The target is a ketosteroid isomerase-like protein from Sphingobium boeckii.

Target sequence: MPRLGFSCDQSILWRHSMRDAKAQEISDGILQMYRSRDAGFLAKMAADDFVFWDNVSVVEKTVDTIMTEFNQHVGQFESLDATPVRFEPLSDGFLLQYVVQGFVERDESAKDQHVCLIVRLKEGRIARIDEYCDSGG

Starting nanobody, numbered sequentially along the chain: QVQLQESGGGLVQAGGSLRLSCAASGSTSSINAMGWYRQAPGKQRELVAVIQRGITNYADSVKGRFTISRDNAKNTVYLQMDSLRPEDTAVYYCNAVVYVGIRVDYWGQGTQVTVSS

The two are predicted to dock like this:
């Protein structure tokens, strides 16, 4: 974006900064879901028409479904963390790359998972999450 | 939570057949894929076969000899093993995969398959 000295340019830059700050806040909340092992953040931030989709299941899910399923299954990990790799604001949301580190004492097959989300926002709420994750073999 | 119970392992002569079964219970509506892995002594666990939404994939070493299938009504996956070879000897583990913003794997306790020459 070009930087000009006009008040219109200042208004555009301010709006981009506020959108980026909101997007960063939401991305931090998504990462925190892993650390807390609670997806309640999604229900808090979901738009009315929220959709979750991932490249492995290829099934679109409501916020209630993905929150319930996440909460039901993440208890298997003794510890769970998410480390951001890359955050890129987009015009209607953001891209977030991160690594999920899960530990299961008795399961040597548990491994770090690399995830890329394309998140669409609508009026400061999450309208859609497209998750691309390592499908593993 | 998902629990997996394998059955059908045993001792068989080379060239023979076995059918493994794995019944899933618990939160089974969340299961994305089911499959079979095996682990021979001193080796890493390796994929044998996986089925996801009716699409099957096999390790090269078992193609044409093993067949994976799933009975969705019973939440049970099967592995039909034909033309067995001594190198198929291993503990066979049932696996169920759930994707919920993270991959979660569930494993059975394993069933021994021993193929004598």
């Amino acid at each position: 974006m070009p930087r000009l000295g006009f008040s219109c340019d200042q208004s555009i830059l301010w709006r981009h900064s506020m959108r980026d700050a909101k997007a960063q806040e939401i991305s931090d909340g998504i990462l925190q879901m892993y650390r807390s092992r609670d997806a309640g953040f999604l229900a808090k931030m979901a738009a009315d028409d929220f959709v979750f989709w991932d490249n492995v299941s290829v099934v679109e899910k409501t916020v209630d479904t993905i929150m319930t399923e996440f909460n039901q299954h993440v208890g298997q990990f003794e510890s769970l963390d998410a480390t951001p790799v890359r955050f890129e604001p987009l015009s209607d949301g953001f891209l977030l790359q991160y690594v999920v580190q899960g530990f299961v004492e008795r399961d040597e097959s548990a491994k770090d998972q690399h995830v890329c989300l394309i998140v669409r926002l609508k009026e400061g709420r999450i309208a859609r999450i497209d998750e691309y994750c390592d499908s593993g073999g | 939570q998902v629990q997996l119970q394998e059955s059908g392992g045993g001792l068989v002569q080379a060239g023979g057949s076995l059918r493994l079964s794995c019944a899933a219970s618990g939160s089974t509506s969340s299961i994305n894929a089911m499959g079979w892995y095996r682990q021979a002594p001193g080796k890493q666990r390796e994929l044998v076969a996986v089925i996801q939404r009716g699409i099957t994939n096999y390790a090269d070493s078992v193609k044409g000899r093993f067949t994976i299938s799933r009975d969705n009504a019973k939440n049970t996956v099967y592995l039909q093993m034909d033309s067995l070879r001594p190198e198929d000897t291993a503990v066979y583990y049932c696996n169920a995969v759930v994707y919920v913003g993270i991959r979660v794997d569930y494993w059975g306790q394993g069933t021994q398959v021993t193929v004598s020459s």

All structures and binding effects described here are computed, and none has been measured.

Problem: What does the replacement p.Gly101Met, in the binder's CDR3, do to the starting design?

Solution: Predicted binding is stronger, and this candidate becomes the parent sequence. Gly101 offers only a backbone hydrogen bond to target Tyr34. Methionine keeps that bond and rests against target Met33, Phe52, Ile66 and Phe70, so its flexible, nonpolar side chain probably fills a hydrophobic pocket that glycine leaves empty. Binder Tyr99 also gains contacts with target Asp54 and Glu131, while binder Ser30 and Ile102 lose theirs with target His73 and Gln113, respectively.

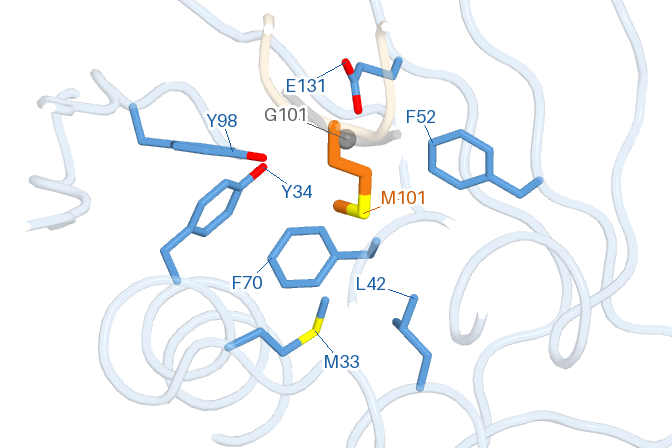
The p.Gly101Met site, with the old residue in gray, the new one in orange, and target residues including Met33, Tyr34, Phe52 and Phe70 in blue. In every panel, a dashed line is a polar contact in that particular model; the description keeps to bonds found in a majority of the models.

Problem: How does p.Asp105Asn, which removes a negative charge from CDR3, compare with the parent sequence?

Solution: It is predicted to be tolerated, without a gain, and is not kept. Asp105 only grazes target Asp107, whereas asparagine lies against it and forms a hydrogen bond. An amide is normally an easier neighbor for a carboxylate than a second acid is, but here the pairing seems to count for little.

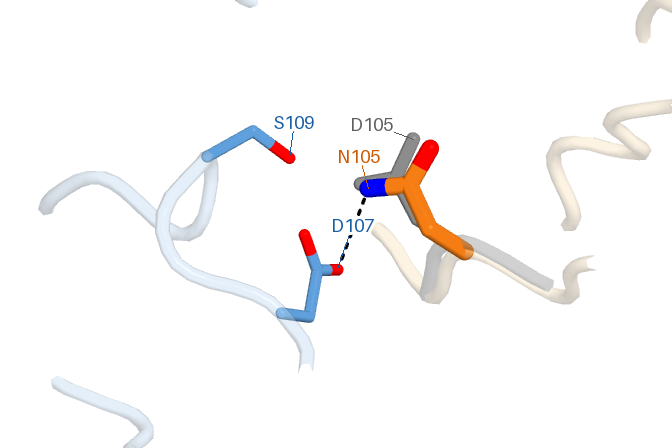
The p.Asp105Asn site with target Asp107 and Ser109.

Problem: What follows from placing a positive charge in CDR2 with p.Gln52Arg?

Solution: Predicted binding is about the same, so the parent sequence stands. Both side chains merely brush target Val56, which suggests that the added charge has nothing to work on. A new hydrogen bond from binder Tyr99 to target Gln113 brings no evident benefit.

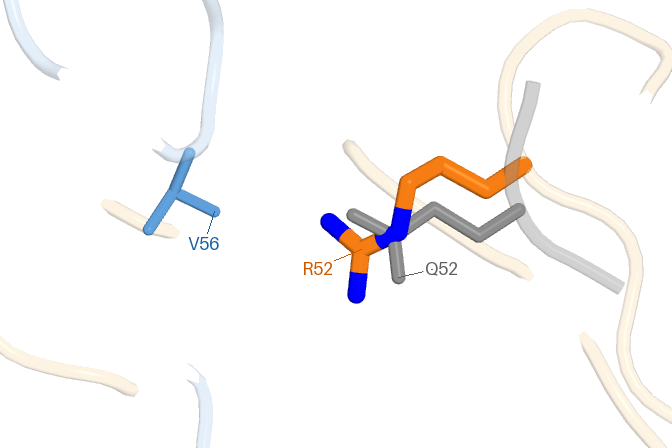
The p.Gln52Arg site beside target Val56.

Problem: How does the binder respond when p.Val100Ala shortens a CDR3 side chain?

Solution: The predicted effect is neutral, and valine stays. Val100 touches target Glu69, Phe70 and His73, while alanine reaches only Glu69. Nearby, binder Ser30 moves its hydrogen bond from target Glu69 to His73, and binder Gln52 takes over from Arg53 in bonding to the backbone of target Val56. These adjustments may offset the lost packing.

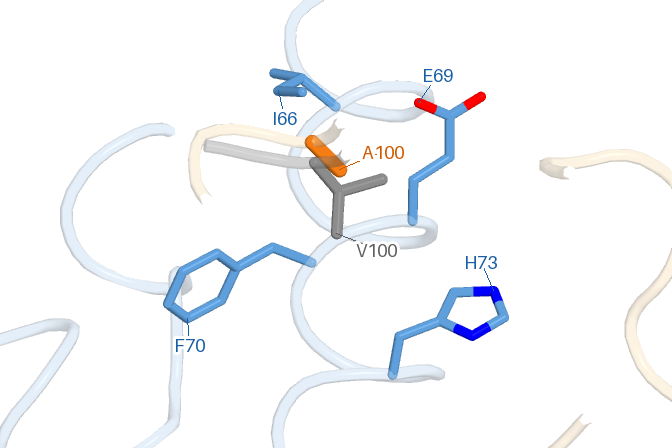
The p.Val100Ala site with target Ile66, Glu69, Phe70 and His73.

Problem: What is the effect of an aromatic ring in CDR1, introduced by p.Ser30Phe?

Solution: This candidate matches the parent sequence in silico and is set aside. Serine's hydrogen bond to target Glu69 gives way to ring contacts with target Lys61, Thr65 and Glu69, and binder Ser27 gains a hydrogen bond to target Gln72. The ring covers more surface, but these polar neighbors probably offer it little reward.

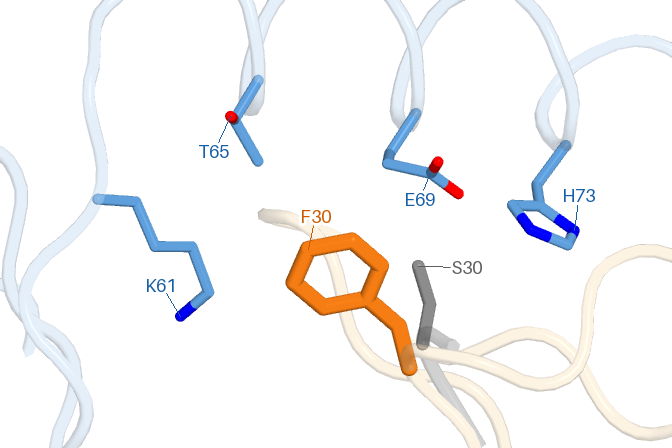
The p.Ser30Phe site with target Lys61, Thr65, Glu69 and His73.

Problem: What happens when p.Arg53Ala trims a long, charged side chain in CDR2?

Solution: The replacement is predicted to be tolerated, though it is not carried forward. Arg53 donates a hydrogen bond to the backbone of target Val56 and leans on target Val58. Alanine makes no lasting contact, so those interactions appear dispensable.

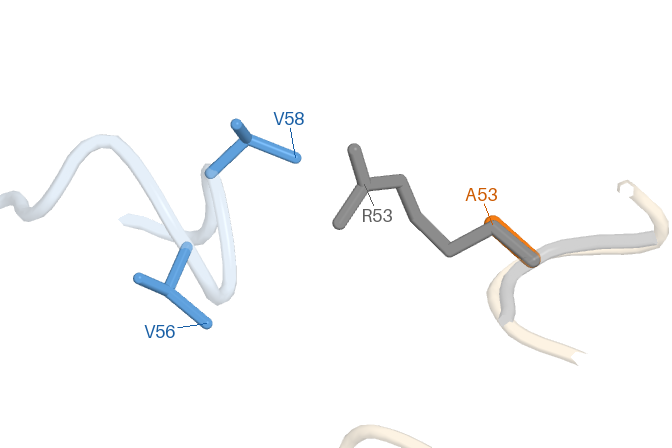
The p.Arg53Ala site with target Val56 and Val58.

Problem: And what if p.Arg53Gly removes that side chain altogether?

Solution: Predicted binding again holds level, and arginine remains. Like alanine, glycine has no persistent contact with the target. Perhaps arginine's interactions only just repay the cost of immobilizing such a flexible, well-hydrated side chain.

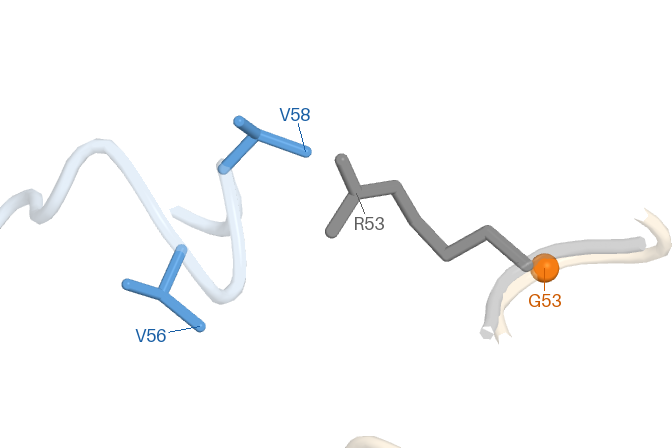
The p.Arg53Gly site with target Val56 and Val58.

Problem: How does a candidate carrying p.Ser29Arg in CDR1 fare?

Solution: There is no appreciable predicted change, and the parent sequence is retained. Ser29 lies just within reach of target Glu69, yet arginine settles on no target residue, despite the opposite charge nearby. Binder Asn32 also loses contact with target Val56. Being close to an acid does not guarantee a salt bridge.

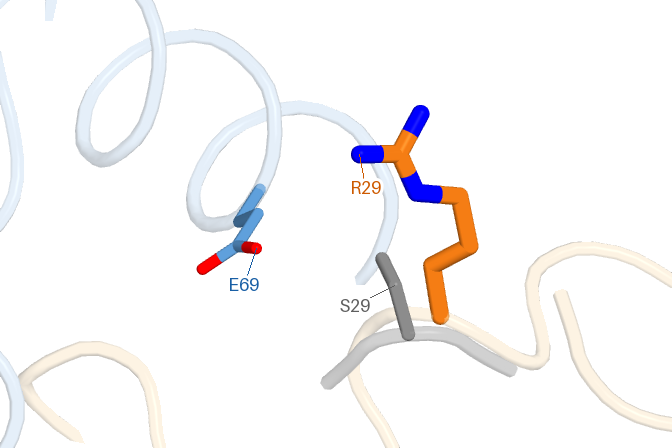
The p.Ser29Arg site with target Glu69.

Problem: What comes of p.Asn32Val, which exchanges a CDR1 amide for a branched hydrocarbon?

Solution: The candidate outperforms the parent sequence in silico and takes its place. In the outgoing parent, Asn32 rests on target Val56, whereas valine meets both Val56 and Ser57. A nonpolar side chain is plausibly a better partner for the target's valine. The gain comes even though binder Met101 loses touch with target Ile66.

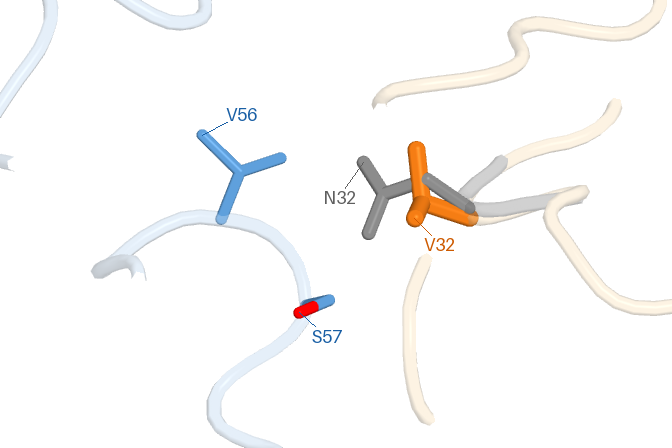
The p.Asn32Val site with target Val56 and Ser57.

Problem: What does a smaller side chain at the same position, p.Val32Ala, do?

Solution: The predicted effect is negative, so Val32 is kept. Alanine still touches target Ser57 but no longer reaches Val56, and the return of binder Met101's contact with target Ile66 does not compensate. Taken together, the three residues tried here suggest that the position needs both nonpolar character and enough bulk to cover the two target residues.

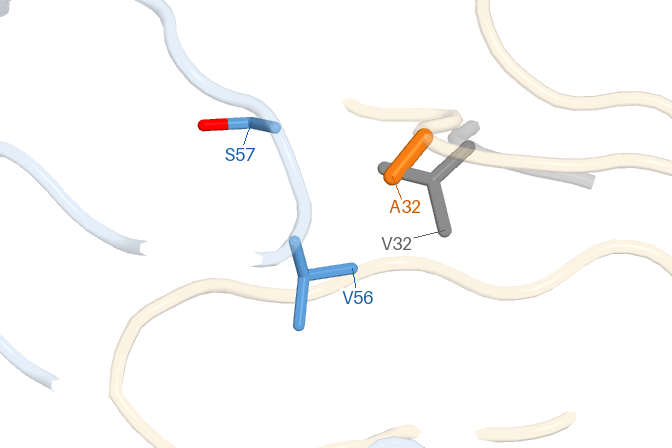
The p.Val32Ala site with target Val56 and Ser57.

Problem: How does exchanging one CDR3 aromatic for another, p.Tyr106Trp, turn out?

Solution: Predicted binding is weaker, and the replacement is dropped. Tyr106 lies against target His73 and Gln76 and hydrogen bonds to the histidine. Tryptophan retains only the Gln76 contact, probably because its larger ring system, which has no hydroxyl, cannot meet His73 in the same way.

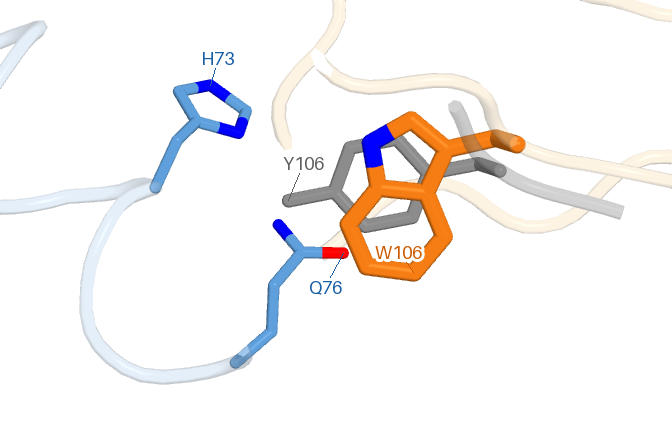
The p.Tyr106Trp site with target His73 and Gln76.

Problem: What is the result of removing a CDR3 side chain with p.Tyr99Gly?

Solution: This is predicted to be damaging, and tyrosine stays. Tyr99 fits against target Asp54, Val56, Gln113, Glu131 and Cys133, with hydrogen bonds to Gln113 and Glu131. Glycine only skims target His73, and the binder shifts its position on the target. Some new contacts form, but binder Val32 lets go of target Ser57, and binder Val100 of target Glu69 and Phe70. The tyrosine therefore seems to anchor the loop, combining a broad ring with a polar tip that suits this partly polar patch.

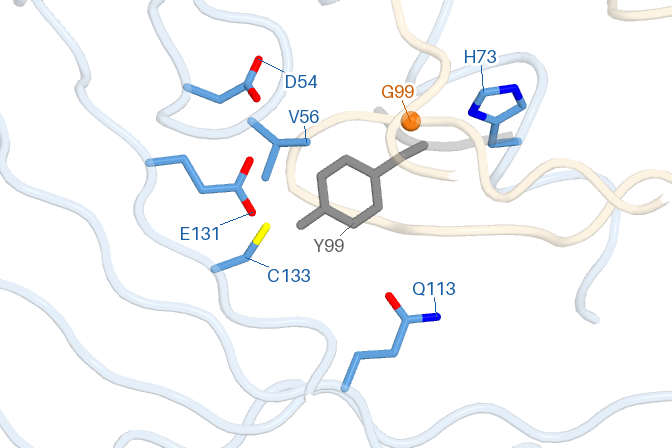
The p.Tyr99Gly site with target Asp54, Val56, His73, Gln113, Glu131 and Cys133.

Problem: Where does p.Ser27Lys, in CDR1, leave the design?

Solution: It performs on a par with the parent sequence in silico and is not adopted. Ser27 makes only glancing contact with target Gln72 and His73. Lysine lies along Gln72 and bonds to His73 through its own backbone, while binder Val100 picks up target Ile66. Those additional contacts yield no predicted advantage.

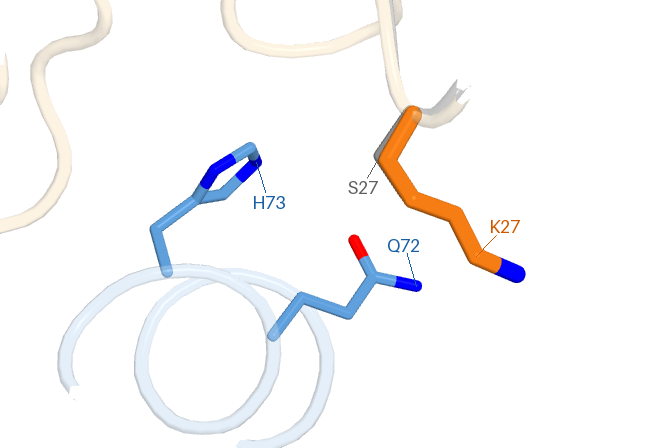
The p.Ser27Lys site with target Gln72 and His73.

Problem: What happens when p.Ser30Ala takes a hydroxyl out of CDR1?

Solution: The replacement is predicted to be advantageous and joins the parent sequence. Serine hydrogen bonds to target Glu69, whereas alanine simply sits against it. In CDR3, binder Val100 gains contact with target His73 and binder Met101 with target Ile66, although binder Ile102 loses target Leu80. A small methyl group that needs no bonding partner may let the neighboring loop seat more closely.

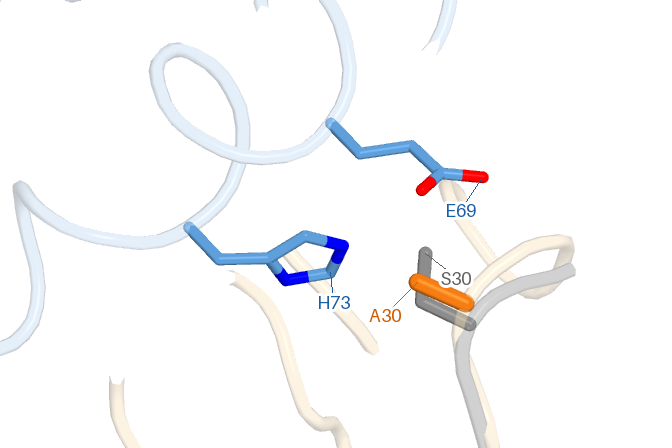
The p.Ser30Ala site with target Glu69 and His73.

Problem: How does a positive charge at that position, p.Ala30Arg, affect the binder?

Solution: The candidate underperforms in silico by a wide margin, so Ala30 stays. Arginine keeps the contact with target Glu69 and adds a salt bridge to it, and CDR3 gains some packing. However, hydrogen bonds disappear between binder Ser27 and target His73, binder Ser29 and target Glu69, and binder Tyr99 and target Gln113. Bulk alone is an unlikely cause, since phenylalanine is tolerated here in an earlier parent sequence. Arginine may instead compete for Glu69 and disturb the surrounding bonds, though the contacts do not fully explain so large a drop.

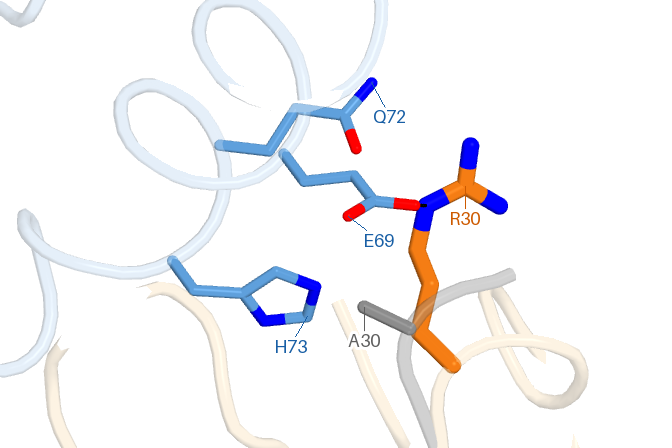
The p.Ala30Arg site with target Glu69, Gln72 and His73.

The best design overall combines p.Ser30Ala, p.Asn32Val and p.Gly101Met. Its predicted binding is much stronger than that of the starting nanobody, and its interface is modelled with confidence.

Final sequence: QVQLQESGGGLVQAGGSLRLSCAASGSTSAIVAMGWYRQAPGKQRELVAVIQRGITNYADSVKGRFTISRDNAKNTVYLQMDSLRPEDTAVYYCNAVVYVMIRVDYWGQGTQVTVSS

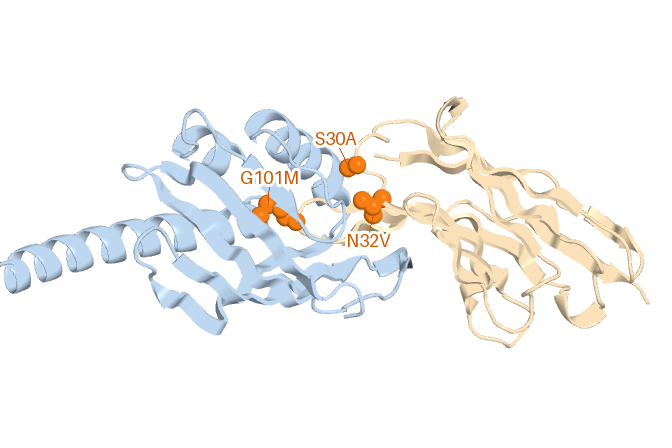
The whole final complex, with the target in pale blue, the binder in pale orange, and the side chains from p.Ser30Ala, p.Asn32Val and p.Gly101Met as orange spheres.

Against this target, the predictions favor an interface carried mainly by CDR3. Binder position 101 benefits from a long, nonpolar side chain such as methionine among target Met33, Tyr34, Phe52, Ile66 and Phe70. Tyrosine suits binder positions 99 and 106, where it supplies both packing and hydrogen bonds, the former to target Gln113 and Glu131 and the latter to target His73. In CDR1, compact nonpolar residues do best: valine at 32 against target Val56 and Ser57, and alanine at 30 against target Glu69.

The replacements tried at binder positions 27, 29, 52, 53, 100 and 105 make little predicted difference. What the predictions disfavor is glycine at binder position 99, tryptophan at 106, shrinking Val32 to alanine and, most strongly, arginine at 30, despite the salt bridge it forms.